The binder covers a mostly helical face of the bacterial protein SCO1/2, where a nonpolar patch lies beside a rim of lysines and arginines. It is a 64-residue minibinder that meets this surface with β-strands and their adjoining loops. All structures and changes in binding described here come from computation, not experiment.

Target sequence: MNKREFIKSATAASLGAVVLGAMPSISTAGERSHSFKSSSRDERRKKSFPNVPLVTHEGETVRFYDDLIKDKTVLINFMYARCADICPGMTANLKRVQKELGERVGRDIFMYSITLEPEYDTPAALKAYAELFRVRAGWKFLTGRKSDIELLRRQLGFTFSDPALDQDKTQHIGVVKYGIEPLERWGTCPALGNPKYIAEYIYWMEPSGQRPKLSEMMG

Starting binder, the first lead: QTYYRKEKRFEYEDEYGVFDYVVDFLIEEDEDEDDDVLFSFVPDENGNKHLFVLVEGELRKHPQ

The two are predicted to dock like this:
């Protein structure tokens, strides 16, 4: 007997994201104290973006800050491949975001999905997952040592003050951290948000309000 | 906003059995359904669920 399954399309309306209360408010407004290029800037940045080794889904060893974050515009999320509930929908939505951002992804915008289960998510397992969604150049799935990934999660702000929530890895997979590192402009948004709005959050952060023209975004 | 319903039927067969399913799209008038990304968990005869993704017009199944 053939099994039948119906995939119901969601309406274009976004279902309410549960992550609104999880977004920390961080102000980086400060005095004009740093007009010089300094190696101490990298050391300060590495406190927020620990320079831990990671391995990409293609088997390349990289250093988080030096290779993935420094001088880049980035979107960062956490996931794990065995997540049977929220993660496939989140990855599908991020694929839509990659399409919205277009050829900029891999050129001057980069996407990073970091596993919360490195003990199961080998580079090969992450590669199979990326291939399932037809992930394109400029989007890397990342594994590494469990302790390094836990440090990244905490320092990137994917945390809850309630220990029961913080220990539940499913609570850390509904949020995207995005920003422009050289400008110290950072934000968070729901990973299941409208893909066009997620792309616009990046465009709003870019210097001088140089947003792409609407025709270029749609054409 | 004008939306269209569009129905696509897929049949997939591997060592876990034959899988039939229908995808209903609700898409905006100027969208291409091949631009959408959809997923489903489909049980086999033993009740084990298999992840399917429809992306860029192709149906793909996660290897178990």
């Amino acid at each position: 007997m053939n099994k039948r399954e119906f995939i119901k399309s969601a309406t274009a309306a976004s279902l309410g994201a549960v992550v609104l209360g999880a977004m920390p408010s961080i102000s980086t407004a400060g005095e004009r104290s740093h007009s010089f290029k300094s190696s101490s800037r990298d050391e300060r940045r590495k406190k927020s973006f620990p320079n831990v080794p990671l391995v990409t889904h293609e088997g390349e060893t990289v250093r988080f800050y030096d290779d993935l974050i420094k001088d880049k515009t980035v979107l960062i999320n956490f996931m794990y491949a065995r997540c049977a509930d929220i993660c496939p929908g989140m990855t599908a939505n991020l694929k839509r975001v990659q399409k919205e951002l277009g050829e900029r992804v891999g050129r001057d915008i980069f996407m990073y999905s970091i596993t919360l289960e490195p003990e199961y998510d080998t580079p090969a397992a992450l590669k199979a997952y990326a291939e399932l969604f037809r992930v394109r150049a400029g989007w890397k799935f990342l594994t590494g040592r469990k302790s390094d990934i836990e440090l990244l999660r905490r320092q990137l702000g994917f945390t809850f003050s309630d220990p029961a929530l913080d220990q539940d890895k499913t609570q850390h997979i509904g949020v995207v951290k995005y920003g422009i590192e050289p400008l110290e402009r950072w934000g968070t948004c729901p990973a299941l948000g409208n893909p066009k709005y997620i792309a616009e959050y990046i465009y709003w952060m870019e210097p001088s309000g140089q947003r792409p023209k609407l025709s270029e975004m749609m054409g | 906003q004008t939306y269209y319903r569009k129905e696509k039927r897929f049949e997939y067969e591997d060592e876990y059995g034959v899988f039939d399913y229908v995808v209903d799209f609700l898409i905006e008038e100027d969208e291409d359904e091949d631009d959408d990304v959809l997923f489903s968990f489909v049980p086999d005869e033993n009740g084990n669920k298999h992840l399917f993704v429809l992306v860029e017009g192709e149906l793909r199944k996660h290897p178990q």

## Trial 1: Positions 18 and 60

Val18Ala + Arg60Phe is predicted to weaken binding greatly. In the current lead, binder Arg60 hydrogen-bonds to the backbone of target Glu131 and rests against Leu132 and Arg134, while binder Val18 makes no lasting contact. Phenylalanine cannot form that bond, a possible cause, but the variant has no reliable pose to inspect.

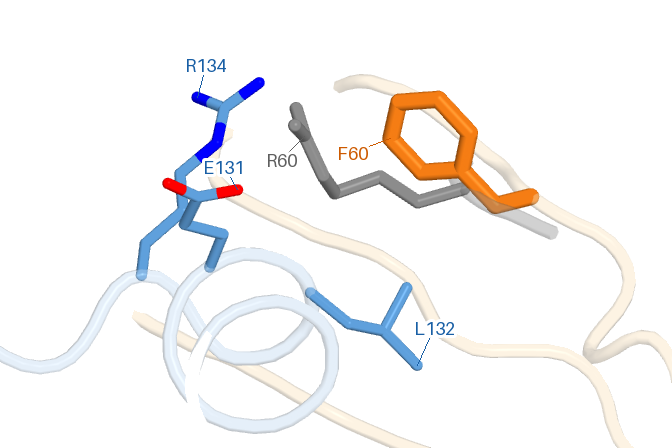
Arg60Phe beside target Glu131, Leu132 and Arg134, with the old side chain gray, the new one orange and target residues blue. These views use one predicted model apiece and draw its polar contacts as dashes; the description keeps to bonds found in a majority of the models.

## Trial 2: Positions 36 and 39

Asp36Leu + Phe39Tyr is computed to be favorable and becomes the current lead. Binder Tyr39 keeps the phenylalanine's contacts with target Pro88 and Gly89. The binder shifts, and target Arg96 loses both its salt bridge to binder residue 36 and its hydrogen bond with the binder's Val37 backbone. These contacts do not explain the gain.

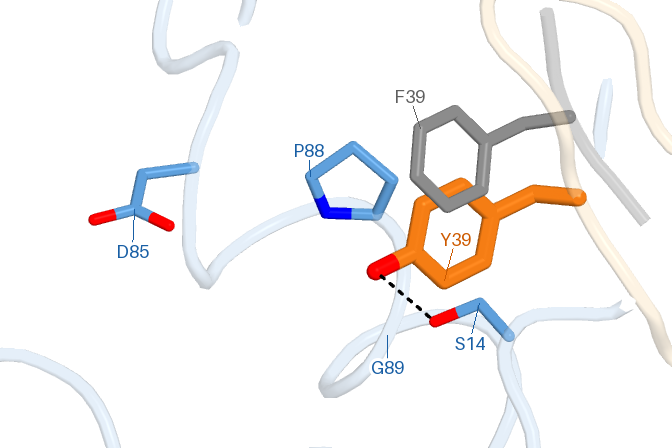
Phe39Tyr near target Asp85, Pro88 and Gly89, with the old binder overlaid on the new pose.

## Trial 3: Positions 38 and 51

With Leu38Met + Leu51Phe, predicted affinity is much lower, and the binder cannot be placed with confidence. Binder Leu51 sits against target Pro88 and Leu132, whereas binder Leu38 has no consistent partner. A phenyl ring may be too bulky at position 51, though neither mutation is tested alone.

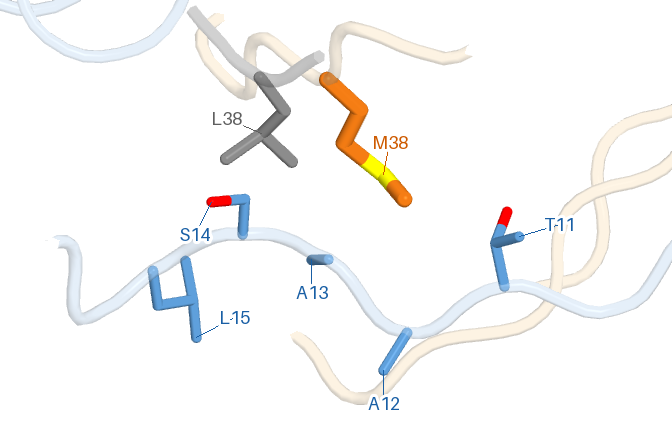
Leu38Met near target Thr11 to Leu15, with the variant overlaid on the earlier pose.

## Trial 4: Positions 23 and 62

Val23Leu + His62Leu is predicted to strengthen binding, and both mutations are carried forward. Binder His62 touches only target Leu132, but in a shifted pose its replacement also reaches Ala128 and Tyr129. Binder residue 23 stays out of the interface, so wider nonpolar packing at position 62 is the likelier explanation.

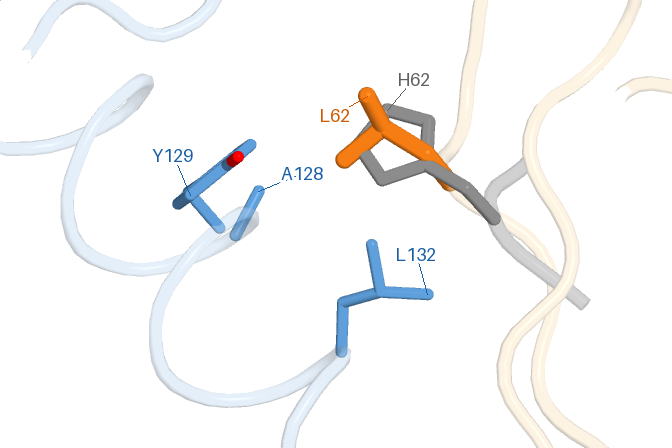
His62Leu with target Ala128, Tyr129 and Leu132, the old binder overlaid on the new pose.

## Trial 5: Positions 56 and 60

Glu56Gln + Arg60Tyr is computed to be highly unfavorable, and no dependable complex emerges. In the current lead, binder Glu56 forms salt bridges with target Lys95, Arg134 and Arg136. Glutamine lacks the charge for these, and tyrosine may not reproduce the arginine's bond to the target Glu131 backbone. Either loss could be responsible.

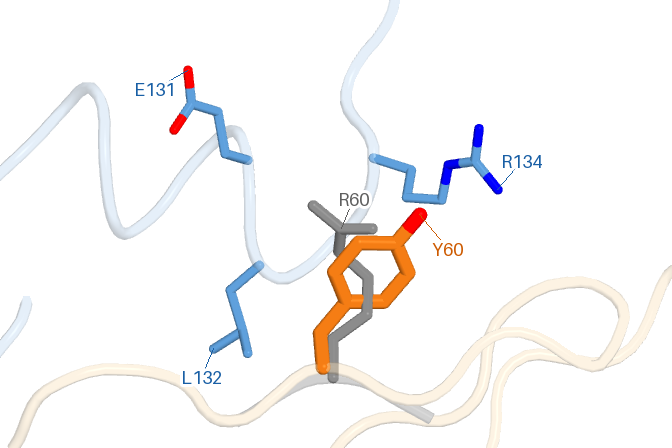
Arg60Tyr by target Glu131, Leu132 and Arg134, superimposed on the earlier pose.

## Trial 6: Positions 27 and 58

Ile27Met + Glu58Leu is predicted to impair binding severely, leaving the pose uncertain. Binder Ile27 only grazes target Lys8, while binder Glu58 pairs with target Arg134. Removing an acid from beside the basic rim is the more plausible cause.

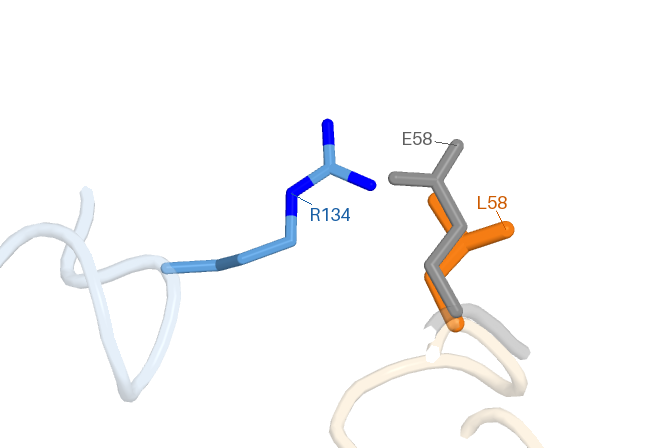
Glu58Leu by target Arg134, superimposed on the earlier pose.

## Trial 7: Positions 20 and 35

For Asp20His + Asp35Gln, predicted affinity is far lower, with no trustworthy placement of the binder. Binder Asp35 forms a salt bridge with target Lys99, and binder Asp20 has no stable contact. Losing that ion pair may matter, as may the reduced negative charge overall.

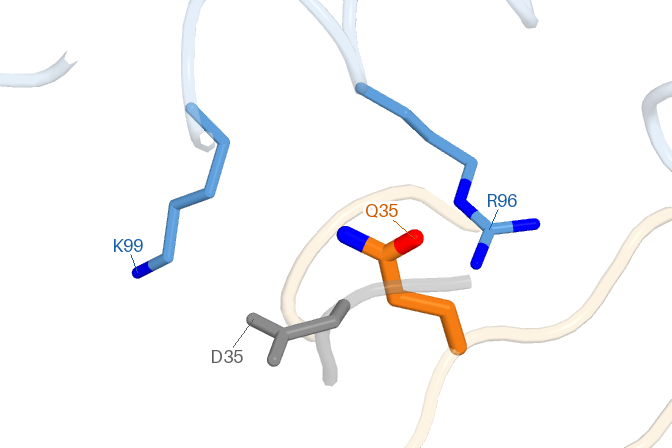
Asp35Gln near target Arg96 and Lys99, superimposed on the earlier pose.

## Trial 8: Positions 53 and 60

Val53His + Arg60Tyr is predicted to weaken binding sharply. Binder Val53 lies on target Leu132 and Phe133, a nonpolar surface that probably suits a larger, polar histidine poorly. However, binder Arg60 is also replaced, and no reliable pose helps separate the effects.

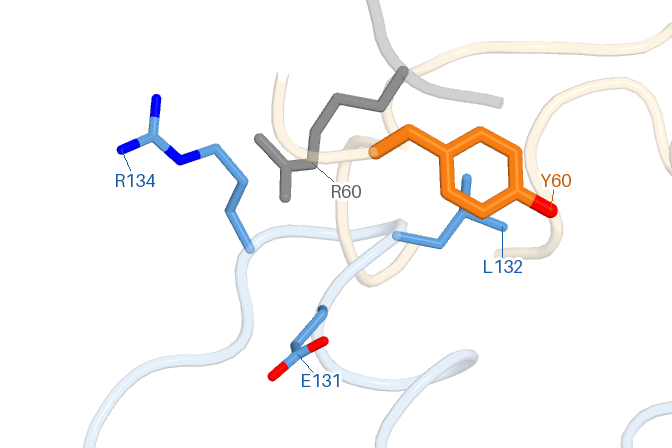
Arg60Tyr with target Glu131, Leu132 and Arg134, the variant overlaid on the earlier pose.

## Trial 9: Positions 60 and 62

Arg60Phe + Leu62Trp is computed to be strongly unfavorable and yields no convincing pose. Tryptophan may crowd the site that leucine fills against target Ala128, Tyr129 and Leu132. Every aromatic replacement of binder Arg60 so far accompanies a large predicted loss, suggesting that the arginine is useful despite the like charge of target Arg134, but each comes with a second mutation.

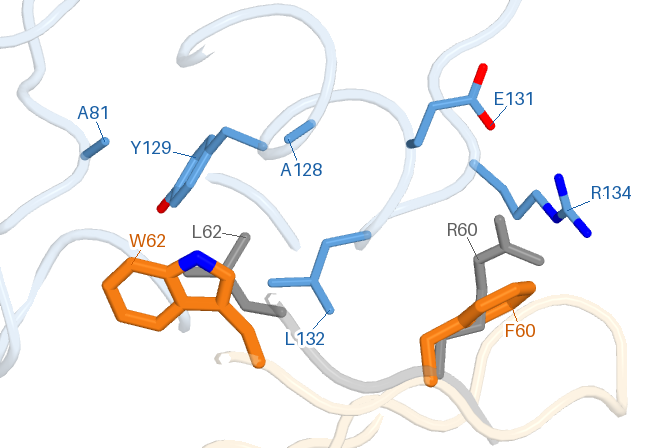
Arg60Phe + Leu62Trp among target Ala128, Tyr129, Glu131, Leu132 and Arg134.

## Trial 10: Positions 21 and 22

Tyr21Val + Val22Thr is predicted to improve binding greatly and becomes the current lead. Both old residues touch target Arg4, the valine also through a backbone hydrogen bond, and neither replacement keeps a lasting contact. Elsewhere, binder Val37 gains packing against target Arg96, and binder Tyr39 gains a hydrogen bond to the target Asp85 backbone. Releasing the target's N-terminal segment may let the main interface settle better.

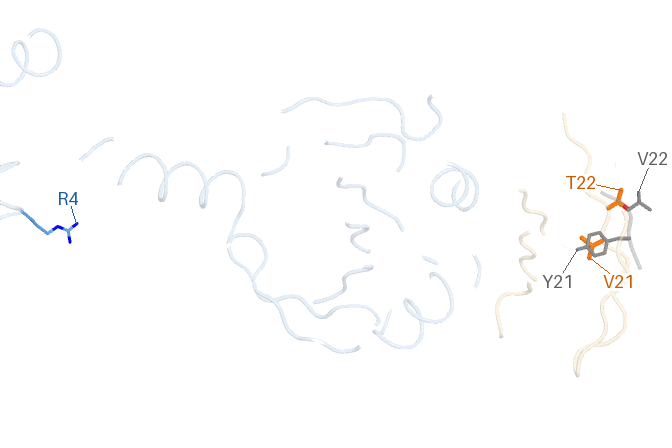
Tyr21Val + Val22Thr with target Arg4.

## Trial 11: Positions 27 and 62

Ile27Val + Leu62Gln lowers predicted affinity. Binder residue 27 has no regular contact in either form. Binder Gln62 still meets target Leu132 but loses Ala128 and Tyr129, suggesting that a polar side chain covers this helix less well.

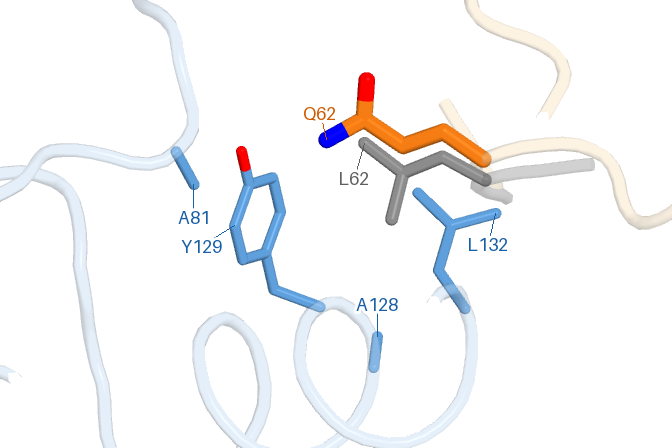
Leu62Gln beside target Ala128, Tyr129 and Leu132.

## Trial 12: Positions 35 and 39

Asp35Leu + Tyr39Trp is computed to be very unfavorable. Binder Leu35 touches target Lys99 without the salt bridge. Binder Trp39 reaches target Ala92 but gives up both packing and hydrogen bonding with Asp85. The pose moves, and binder Val37 leaves target Lys95 and Arg96. New contacts, from binder Leu26 to target Ile7 and from binder Arg60 to the target Leu132 backbone, apparently do not compensate.

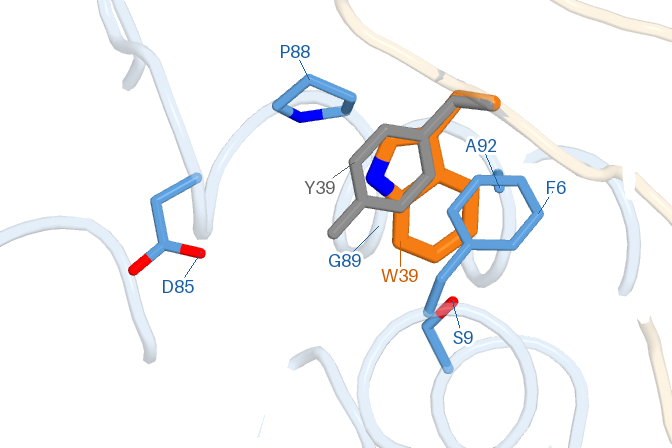
Tyr39Trp near target Asp85, Pro88, Gly89 and Ala92, with the old binder overlaid on the new pose.

## Trial 13: Positions 35 and 55

Asp35Ala + Val55Leu is predicted to impair binding heavily, and the binder's placement is unresolved. Alanine cannot form the salt bridge to target Lys99. Leucine may also overfill the space that binder Val55 occupies against target Lys95, Phe133 and Arg134.

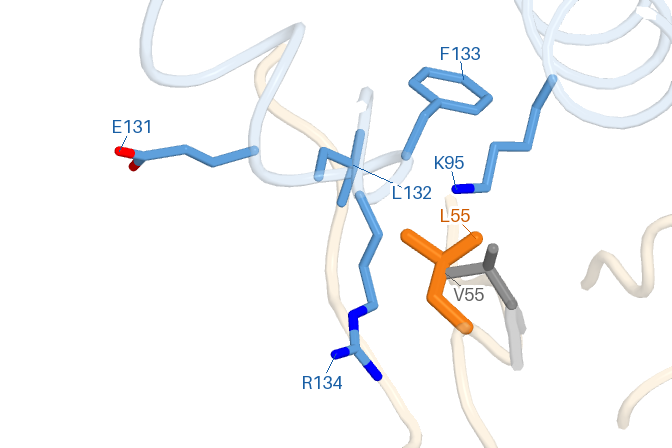
Val55Leu among target Lys95, Phe133 and Arg134, superimposed on the earlier pose.

## Trial 14: Positions 35 and 62

With Asp35Glu + Leu62Thr, predicted affinity drops steeply. Binder Glu35 preserves the salt bridge to target Lys99, but binder Thr62 loses target Ala128 and Tyr129 and only brushes Leu132. The pose shifts, adding a hydrogen bond from binder Arg60 to the target Leu132 backbone. Lost packing at position 62 seems the likelier cause.

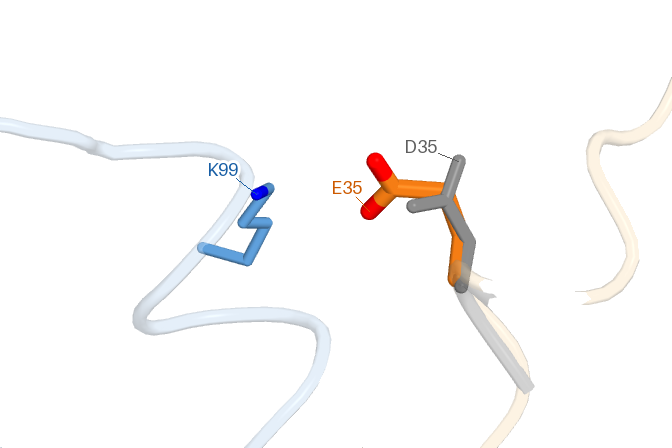
Asp35Glu beside target Lys99.

## Trial 15: Positions 56 and 62

Glu56Leu + Leu62Asp is predicted to weaken binding by a wide margin. Binder Leu56 still touches target Arg134, but the salt bridges to Lys95, Arg134 and Arg136 disappear, and binder Asp62 retains only target Leu132. The binder's Val37 and Val55 also part from target Arg96 and Lys95, respectively, and its Tyr39 loses the bond to target Asp85. Both mutations probably mismatch their surroundings, placing a hydrocarbon among charges and a charge on a nonpolar patch.

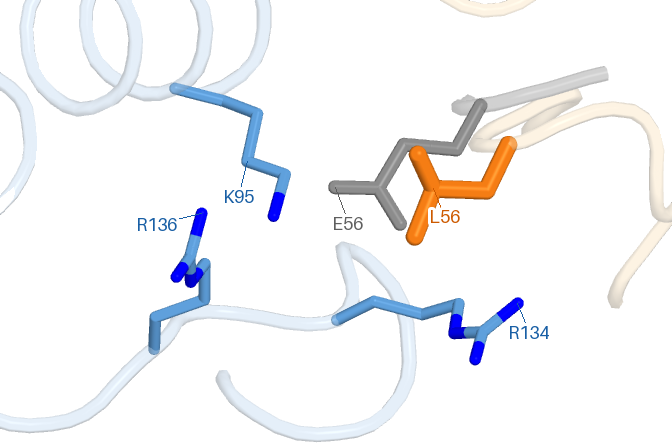
Glu56Leu with target Lys95, Arg134 and Arg136.

## What the target wants

The best design in the series is that of trial 10, with predicted affinity far above the start and a confidently modelled interface. It carries Tyr21Val + Val22Thr + Val23Leu + Asp36Leu + Phe39Tyr + His62Leu.

Final sequence: QTYYRKEKRFEYEDEYGVFDVTLDFLIEEDEDEDDLVLYSFVPDENGNKHLFVLVEGELRKLPQ

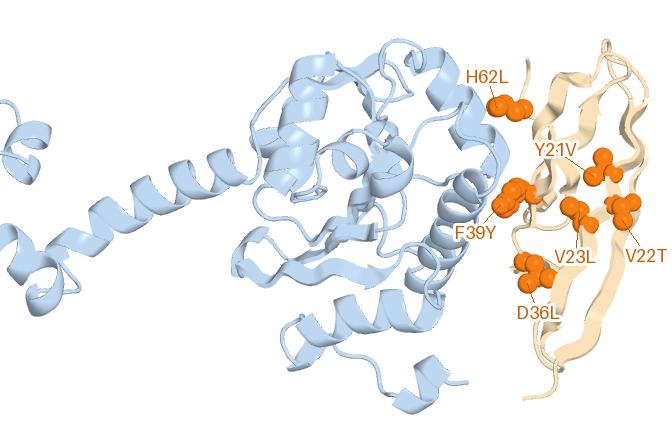
The final complex, with the target pale blue, the binder pale orange and side chains that differ from the start as orange spheres.

The predictions favor a nonpolar center of moderately sized side chains. Binder Leu51, Val53 and Val55 together cover target Pro88, Leu132 and Phe133. Binder Leu62 spans target Ala128, Tyr129 and Leu132, and designs with histidine, tryptophan, glutamine, threonine or aspartate there all fare worse. Binder Tyr39 and Phe41 lie around target Asp85 and Pro88, the tyrosine adding a hydrogen bond to the backbone, while binder Val37 meets target Ala92, Lys95 and Arg96.

Along the basic rim, the predictions favor acids: binder Asp35 for target Lys99, binder Glu56 for target Lys95, Arg134 and Arg136, and binder Glu58 for target Arg134. The final model also pairs binder Glu31 with target Arg96, and keeps binder Arg60 bonded to the target Glu131 backbone.

They disfavor neutralizing binder positions 35, 56 or 58, enlarging 51, 53 or 55, and placing tryptophan at 39 or an aromatic ring at 60. Contact with target Arg4 appears dispensable. Because every trial combines two mutations, each preference at a single position remains an inference.